Designing a helical minibinder against RNA polymerase subunit sigma-24

The target is RNA polymerase subunit sigma-24 from Coriobacteriaceae, one of the sigma factors that direct bacterial RNA polymerase to promoters.

Target sequence: MRESNNELRSEEFMDEAIAAHQGAVYRLALSQTRSTADAQDVMQDVFIKLMRSQVPFRDSDHLRAWLLRVTINQCRDLARQAWHRRVEVVDEPDMGSTVTQDEAVELLMEHPVWRAMDALKESDRSVLHLRYVEELSIPEIAEALSCTQVAVRVRLRRARTRLRQMMVAQCEQQSADVPSFSQQTGVIR

The starting binder has 64 residues: SDLEAMLKEVIAKAEEIVEKVDALGLDLKPPKEQAEDTKKIAKGYLKIVRLLEKEARGEESDDD

The two are predicted to dock like this:
């Protein structure tokens, strides 16, 4: 059909989608990009793609899964673009801001768990974020990541193990004593 | 634990921002919504930290 598929989503559809899912899109983007400005840009790009999308969404869960998948892909594209440009001193937040939300984000980004999460591969960070921040069930994560529920469980266990390893490494840098997090946590031999 | 205390501080700072915006009666949705998002991330991370600390003590949690 020539031009029927060029129609944009209605304003009502977009308003409802943004109201229901903007937070999840933004939080995932912030977790991946480490930048409030980049997370806002990713969120805008994701909803522009939704507006132009012709996917027949079955329900709100299908829409959320699609939005989260597009968010992950957009963050990957942004990371590749930043690496190619090799721009220095670009990821520093504006320290002159008078808006207090920057202080809370700065505290979060300086925390050992944030830095440990940032050291993970994107796929490990994504599955932990979806499970523990967005509180999705295993079936919901499977839909968002387009994989089986068994695969989600395997990825979660792997991601938790790797996060524990990253946190142990940080504790060893701050303490002379041996931390409780051992490298002997799995069947990896 | 120190990690839990640090994340609770992030949560407390975000709650302070939300309360200040609400008390002023301003329609500043972007700052309040950003603080709510930071709070939700920090709460999710606190849940992960508690799980990992339980596992380090040898306590099993049926999370999966």
């Amino acid at each position: 059909m020539r031009e029927s598929n060029n129609e944009l989503r209605s304003e009502e559809f977009m308003d409802e989608a943004i109201a229901a899912h903007q937070g999840a899109v933004y939080r995932l983007a912030l977790s991946q990009t480490r930048s409030t400005a980049d997370a806002q840009d990713v969120m805008q790009d994701v909803f522009i793609k939704l507006m132009r999308s012709q996917v027949p969404f079955r329900d709100s869960d299908h829409l959320r899964a699609w939005l989260l998948r597009v968010t992950i892909n957009q963050c990957r594209d942004l990371a590749r673009q930043a690496w190619h440009r090799r721009v220095e001193v670009v990821d520093e937040p504006d320290m002159g801001s008078t808006v207090t939300q920057d202080e809370a984000v700065e505290l979060l980004m300086e925390h050992p768990v944030w830095r440990a999460m940032d050291a993970l591969k994107e796929s490990d960070r994504s599955v932990l974020h979806l499970r523990y921040v967005e509180e999705l069930s295993i079936p919901e994560i499977a839909e968002a990541l387009s994989c089986t529920q068994v695969a989600v469980r395997v990825r979660l266990r792997r991601a938790r193990t790797r996060l524990r390893q990253m946190m142990v490494a940080q504790c060893e840098q701050q303490s002379a004593d041996v931390p409780s997090f051992s490298q002997q946590t799995g069947v990896i031999r | 634990s120190d990690l839990e205390a640090m994340l609770k501080e992030v949560i407390a700072k975000a709650e302070e921002i939300v309360e200040k915006v609400d008390a002023l009666g301003l329609d500043l949705k972007p700052p309040k919504e950003q603080a709510e998002d930071t709070k939700k991330i920090a709460k999710g991370y606190l849940k992960i930290v508690r799980l990992l600390e339980k596992e380090a003590r040898g306590e099993e949690s049926d999370d999966d």

The site on the target is mostly helical. Leu107, Leu108, Val113, Trp114, Met117, Tyr132 and Val133 form a largely nonpolar surface, bordered by charged residues such as Arg27, Glu103, Arg160 and Arg164. The binder meets it with two helices and an acidic tail. All the structures and binding effects described here are predicted by computation, and none has been measured. Each trial makes substitutions in the best binder so far, called the template, and is judged against it.

1. Ala14→Trp + Ile17→Gln alters the first helix, where Ala14 grazes target Ala104 and Ile17 rests against target Thr100. Computed binding is about the same, and the template stays. Trp14 reaches target Leu108, while Gln17 finds no lasting partner. A nonpolar contact gained may offset one lost, although the pair does not separate the two effects.

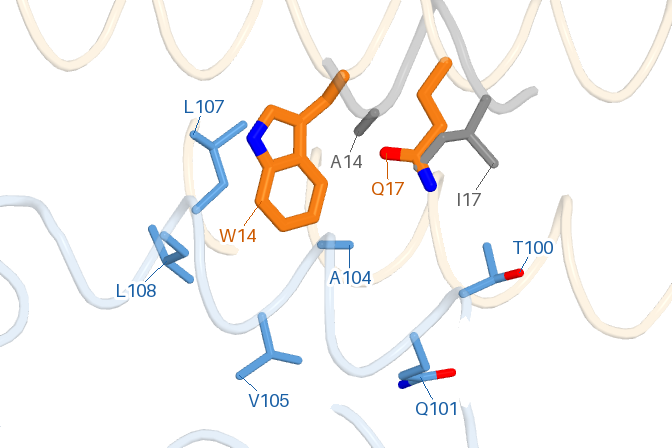
Ala14→Trp and Ile17→Gln near target Thr100, Ala104 and Leu108, with old side chains in gray, new ones in orange and target residues in blue. These views use one predicted model apiece and draw its polar contacts as dashes; the text goes by what most predictions agree on, which may be fewer bonds.

2. In Asp37→Asn + Leu51→Ile, the old aspartate lies against target Tyr26 and forms a salt bridge with Arg27, and the old leucine touches target Tyr132 and Arg160. The pair is predicted to stabilize the complex and enters the template. Asn37 keeps both neighbors, now holding target Arg27 by a hydrogen bond, and Ile51 keeps only target Tyr132. A neutral amide can apparently serve beside this arginine, but the contacts do not explain the gain or show which substitution supplies it.

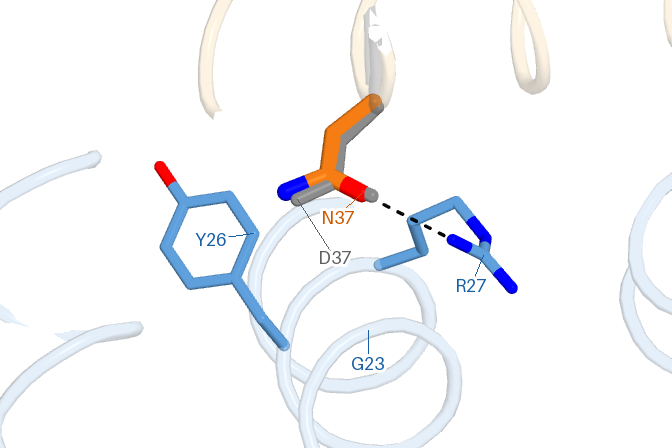
Asp37→Asn beside target Gly23, Tyr26 and Arg27.

3. Ile51→Gln puts a polar side chain in place of one that leans on target Tyr132. The prediction hardly moves, so Ile51 remains. Gln51 only brushes target Tyr132 and Arg160, which suggests that close packing at this position contributes little.

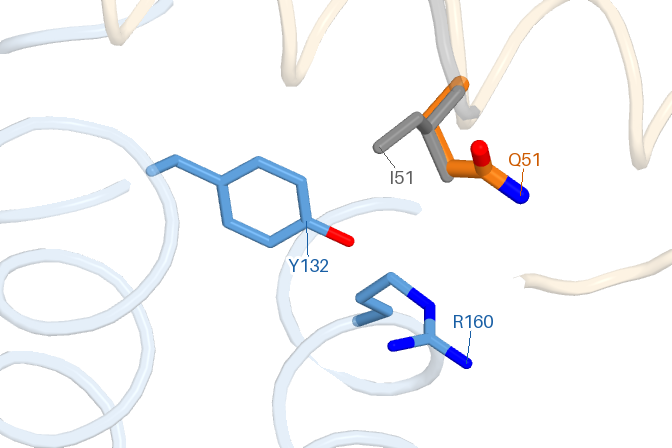
Ile51→Gln with target Tyr132 and Arg160.

4. Ala14→Ser + Ile41→Tyr changes a residue at the edge of target Ala104 and another seated among target Arg27, Leu108 and Val133. The variant comes out level in silico and is set aside. Ser14 is as peripheral as the alanine. Tyr41 keeps the old partners, adds target Trp114 and His129, and hydrogen-bonds to the backbone of Arg27. Binder Leu3, Met6 and Asn37 lose contacts, however, which may cancel the benefit of the larger ring.

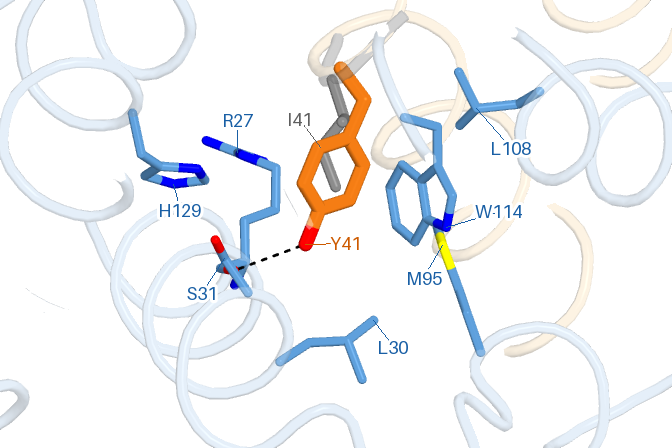
Ile41→Tyr among target Arg27, Leu108, Trp114 and His129.

5. Ile41→Val + Asp63→Ala shortens the same isoleucine and removes a tail carboxylate that lightly touches target Arg153. Predicted binding is essentially unchanged, as is the template. Val41 still meets target Arg27 and Leu108 but falls short of Val133, and Ala63 has no persistent contact. Position 41 seems to accept both smaller and larger hydrophobic side chains.

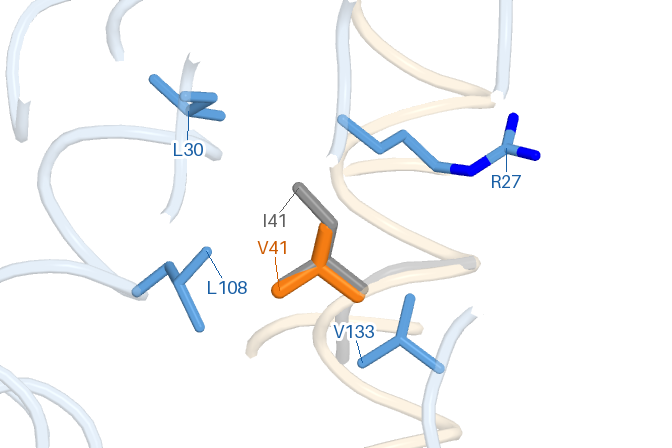
Ile41→Val with target Arg27, Leu30, Leu108 and Val133.

6. Glu9→Ala trims a first-helix residue that just reaches target Leu107. The variant neither gains nor loses in the prediction, and Glu9 is kept. Alanine makes the same marginal contact, so the charge here probably does little for the interface.

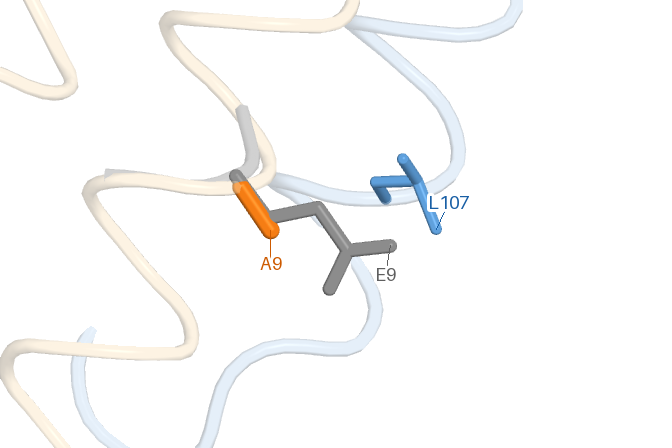
Glu9→Ala next to target Leu107.

7. Tyr45→Lys + Leu52→Lys places positive charges on the second helix. Tyr45 sits among target Leu108, Val113, Trp114, Met117 and Val133, and Leu52 lies against target Arg160, Leu163 and Arg164. Computed binding goes down sharply, and the template stands. The variant cannot be placed reliably on the target, so its contacts are unknown. Lysine at 45 would probably bury a charge in a nonpolar pocket, and lysine at 52 would face arginines of like charge. Either or both could account for the loss.

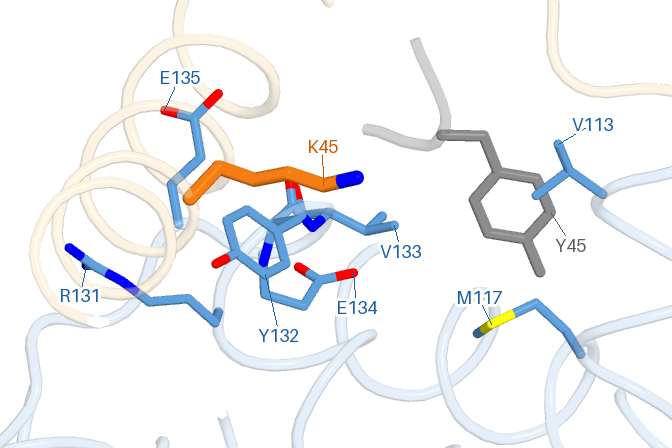
Tyr45→Lys, with the variant laid onto the template's pose, near target Val113, Met117, Tyr132 and Val133.

8. Lys8→Tyr + Glu36→Leu replaces two charged residues, neither in regular contact with the target. The variant outperforms the template in silico and takes its place. The new side chains also stay clear of the target. Elsewhere, binder Asp63 gains a salt bridge and a backbone hydrogen bond with target Arg131, plus a hydrogen bond to Tyr132, and binder Lys40 no longer holds its charge close to target Arg27. The benefit is presumably indirect, perhaps arising from how the helices settle, and cannot be assigned to either substitution.

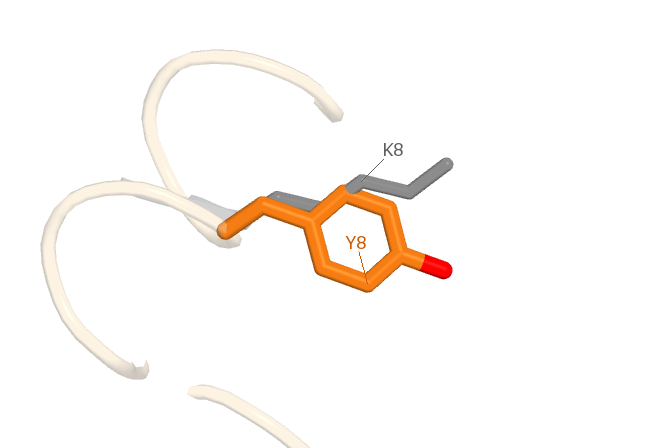
Lys8→Tyr, with no target residue near enough to draw.

9. Lys13→Tyr + Thr38→Lys involves both helices. Lys13 forms a salt bridge with target Glu103 and lies along Ala104 and Leu107, while Thr38 fits against target Ala104, Val105 and Leu108. The variant is predicted to bind far more weakly and is dropped. The binder shifts, with Tyr13 meeting target His111 and Lys38 meeting target Val105 and Met109, and binder Leu3 and Leu7 lose their hold on that histidine. Likely causes are the missing salt bridge and a long, charged side chain in a snug nonpolar spot, in unknown proportion.

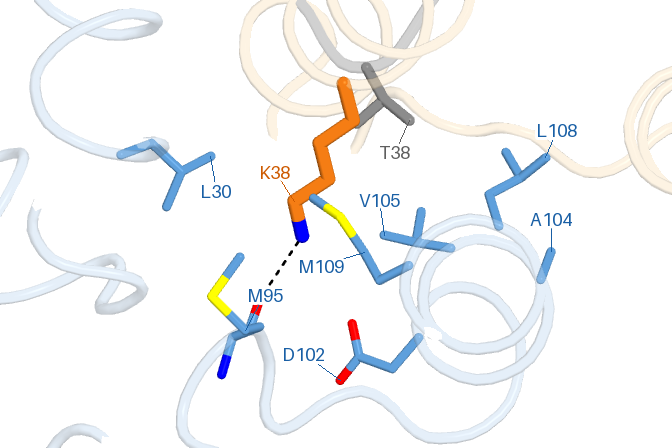
Thr38→Lys among target Ala104, Val105, Leu108 and Met109.

10. Tyr45→Trp enlarges the ring in the target pocket formed by Leu108, Val113, Trp114, Met117 and Val133. The computed result is a tie, and tyrosine stays. Trp45 retains target Leu108, Val113 and Trp114 and exchanges the others for His111. The pocket appears to admit a larger aromatic group without rewarding it.

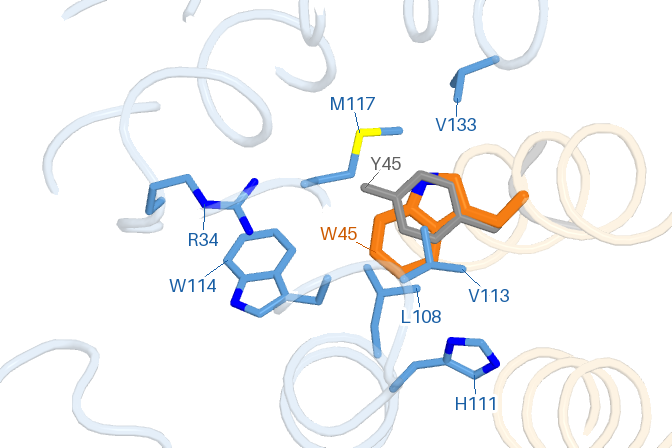
Tyr45→Trp with target Leu108, His111, Val113, Trp114 and Met117.

11. Leu7→His + Glu9→Leu changes a leucine that touches target His111 and a glutamate that skims target Leu107. This variant comes out behind in the prediction and is not kept. Neither new residue engages the target consistently, the binder moves, and its Leu3 parts from target His111 and Met167. Since alanine is tolerated at position 9, suspicion falls on the loss of nonpolar Leu7, although an effect of Leu9 is not excluded.

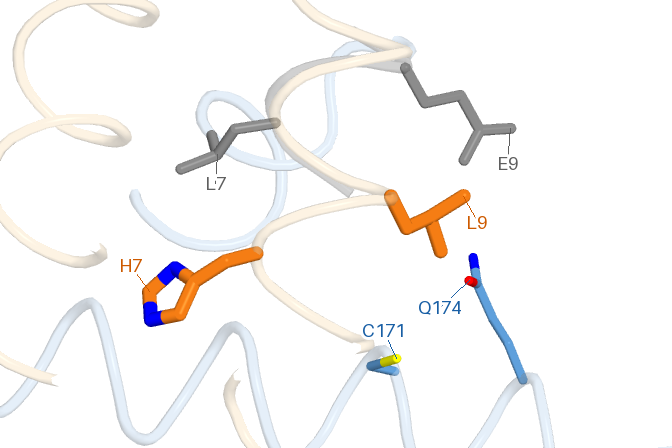
Leu7→His and Glu9→Leu, with the old binder laid onto the new pose and target Cys171 and Gln174 drawn.

12. Ile17→Asn + Ile48→Met replaces isoleucines that, in this template, contact target Asp102 and Tyr132 respectively. The pair is predicted to destabilize the complex, so both isoleucines remain. Asn17 only grazes target Gln101 and Ala104. Met48 reaches target Met117, Leu128 and Leu163 as well as Tyr132, but binder Ile41 loses target Val133. Wider contact is thus no guarantee of improvement: the flexible methionine may disturb nearby packing, or asparagine, a poor helix former, may unsettle the first helix.

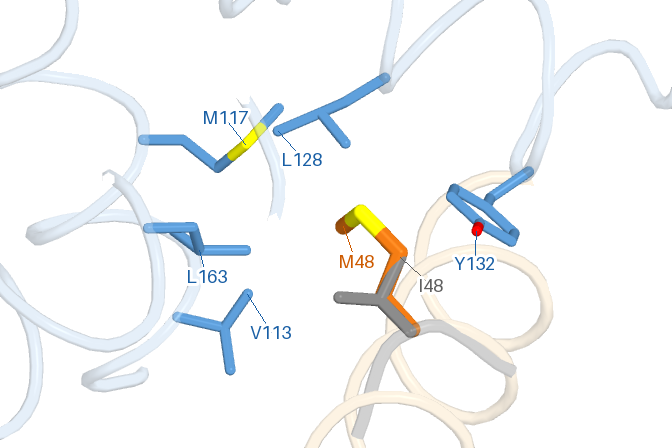
Ile48→Met among target Met117, Leu128, Tyr132 and Leu163.

13. Tyr45→Phe removes only the hydroxyl from the ring in the target's nonpolar pocket. Computed binding holds steady, and the template is unchanged. Phe45 contacts target Leu108, Val113 and Trp114, though no longer Met117 or Val133. Together with the tryptophan variant, this suggests that aromatic packing on the shared residues is sufficient and the hydroxyl is dispensable.

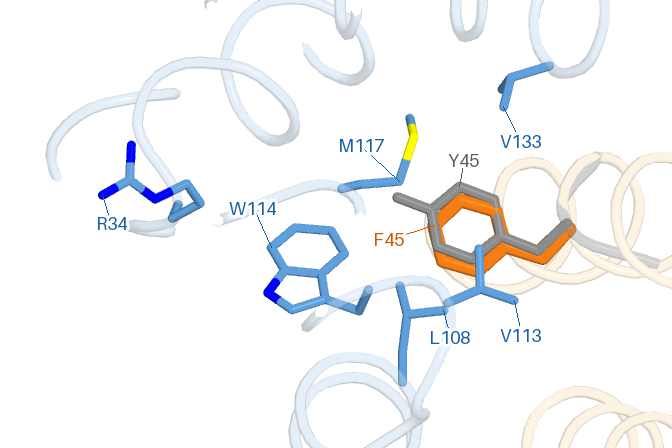
Tyr45→Phe with target Leu108, Val113, Trp114, Met117 and Val133.

14. Asn37→Val + Ile51→Leu replaces the amide that touches target Tyr26 and hydrogen-bonds to Arg27, and restores the original residue beside target Tyr132. The variant underperforms in silico and is discarded. Val37 keeps both neighbors but cannot form the side-chain hydrogen bond, while Leu51 regains target Arg160. The lost bond is a plausible cause, given that position 51 tolerates glutamine. Yet leucine at 51 is on the losing side both here and in trial 2, so it may share responsibility.

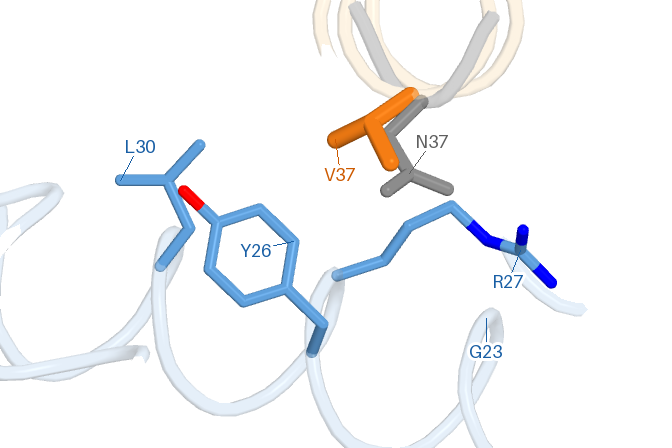
Asn37→Val beside target Gly23, Tyr26, Arg27 and Leu30.

15. Leu52→Trp brings a bulky ring to the position facing target Arg160, Leu163 and Arg164. Predicted affinity is much as before, and leucine is retained. Trp52 keeps target Leu163 and Arg164, and the binder shifts so that its Met6 and Leu7 meet target Val113 while its Leu3 leaves target His111 and Pro112. The extra bulk seems to be absorbed by trading one set of contacts for another.

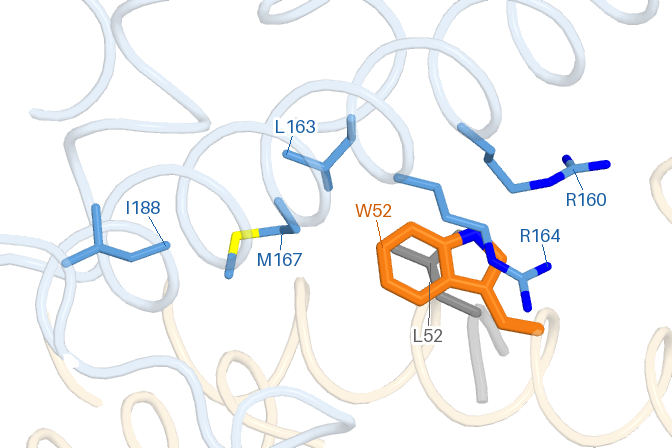
Leu52→Trp near target Arg160, Leu163, Arg164 and Met167.

16. Leu28→Asn alters the loop between the binder's helices, at a residue with no lasting target contact. The variant is predicted to bind more tightly and becomes the template. Asn28 does not engage the target either, so the contacts offer no explanation. Asparagine often suits turns and exposed positions, and it may help the loop hold the helices in place.

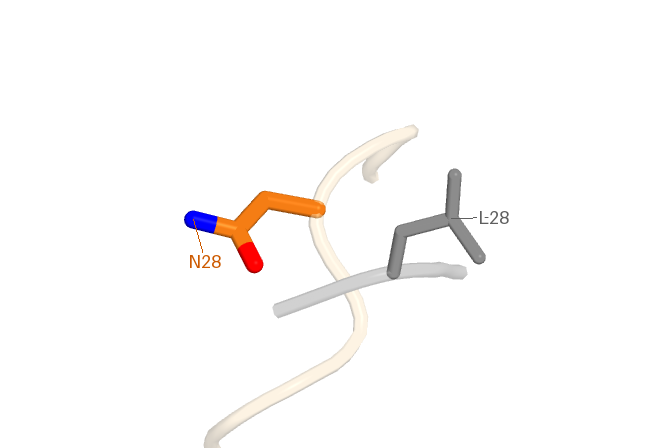
Leu28→Asn, with no target residue within drawing range.

17. Glu9→Ala is now made in the new template, where the glutamate still skims target Leu107. The prediction shows no real difference, and the substitution is not adopted. Ala9 keeps the same faint contact, again suggesting a position at the margin of the interface.

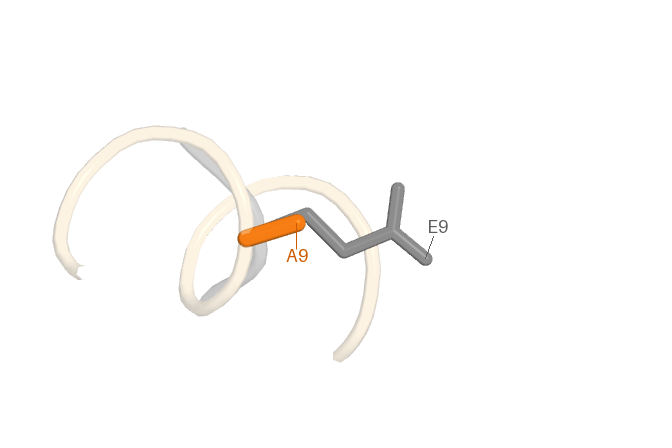
Glu9→Ala, with no target residue close enough to appear.

18. Asp2→Glu + Met6→Gln changes the start of the first helix, where Asp2 has no regular partner and Met6 rests on target His111 and Pro112. The variant draws level in silico, leaving the template as it is. Glu2 stays free, and Gln6 keeps only target His111. The methionine's contact with the proline appears to be expendable.

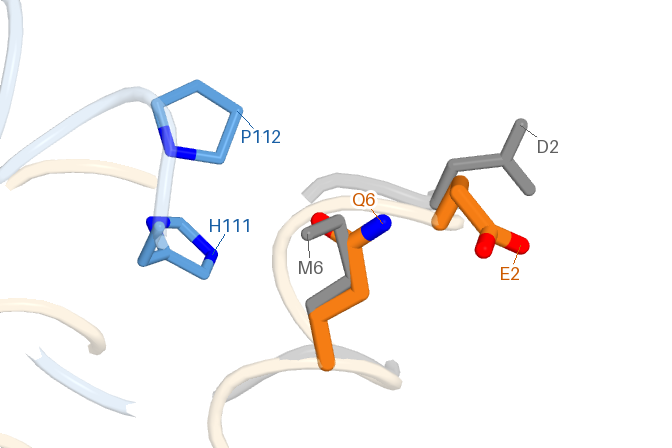
Asp2→Glu and Met6→Gln with target His111 and Pro112.

The best design is the template from trial 16, which carries Lys8→Tyr + Leu28→Asn + Glu36→Leu + Asp37→Asn + Leu51→Ile. It comes out far ahead of the starting binder in the prediction, and its interface is modelled with confidence.

Final sequence: SDLEAMLYEVIAKAEEIVEKVDALGLDNKPPKEQALNTKKIAKGYLKIVRILEKEARGEESDDD

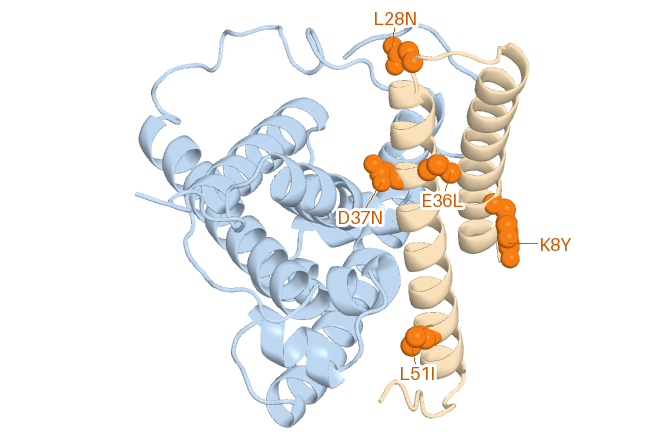
The whole final complex, with the target in pale blue, the binder in pale orange and the side chains that differ from the start as orange spheres.

Against this target, the predictions favor a nonpolar core with a complementary polar rim. Binder position 45 suits an aromatic ring, whether tyrosine, phenylalanine or tryptophan, set against target Leu108, Val113 and Trp114. Positions 41 and 52 take hydrophobic side chains of varied size, and compact Thr38 fits beside target Ala104 and Val105. Binder Leu3, Leu7 and Val10 hold the first helix along the target from Leu107 to Pro112, and binder Ile48 covers target Tyr132. At the rim, the favored design pairs Lys13 with target Glu103 and Asn37 with target Arg27, and presents Glu55, Asp63 and Asp64 to the target's basic patch of Arg131, Arg153 and Arg160.

The combinations most clearly to avoid are lysines at 45 and 52, and lysine at 38 with tyrosine at 13. The predictions also disfavor His7 with Leu9, Asn17 with Met48, and Val37 with Leu51, each tested only as a pair. Larger side chains at the interface bring no computed gain in these trials, whereas positions outside it deserve attention: the predictions favor Tyr8 together with Leu36 on the binder's helices, and asparagine at position 28 in its loop.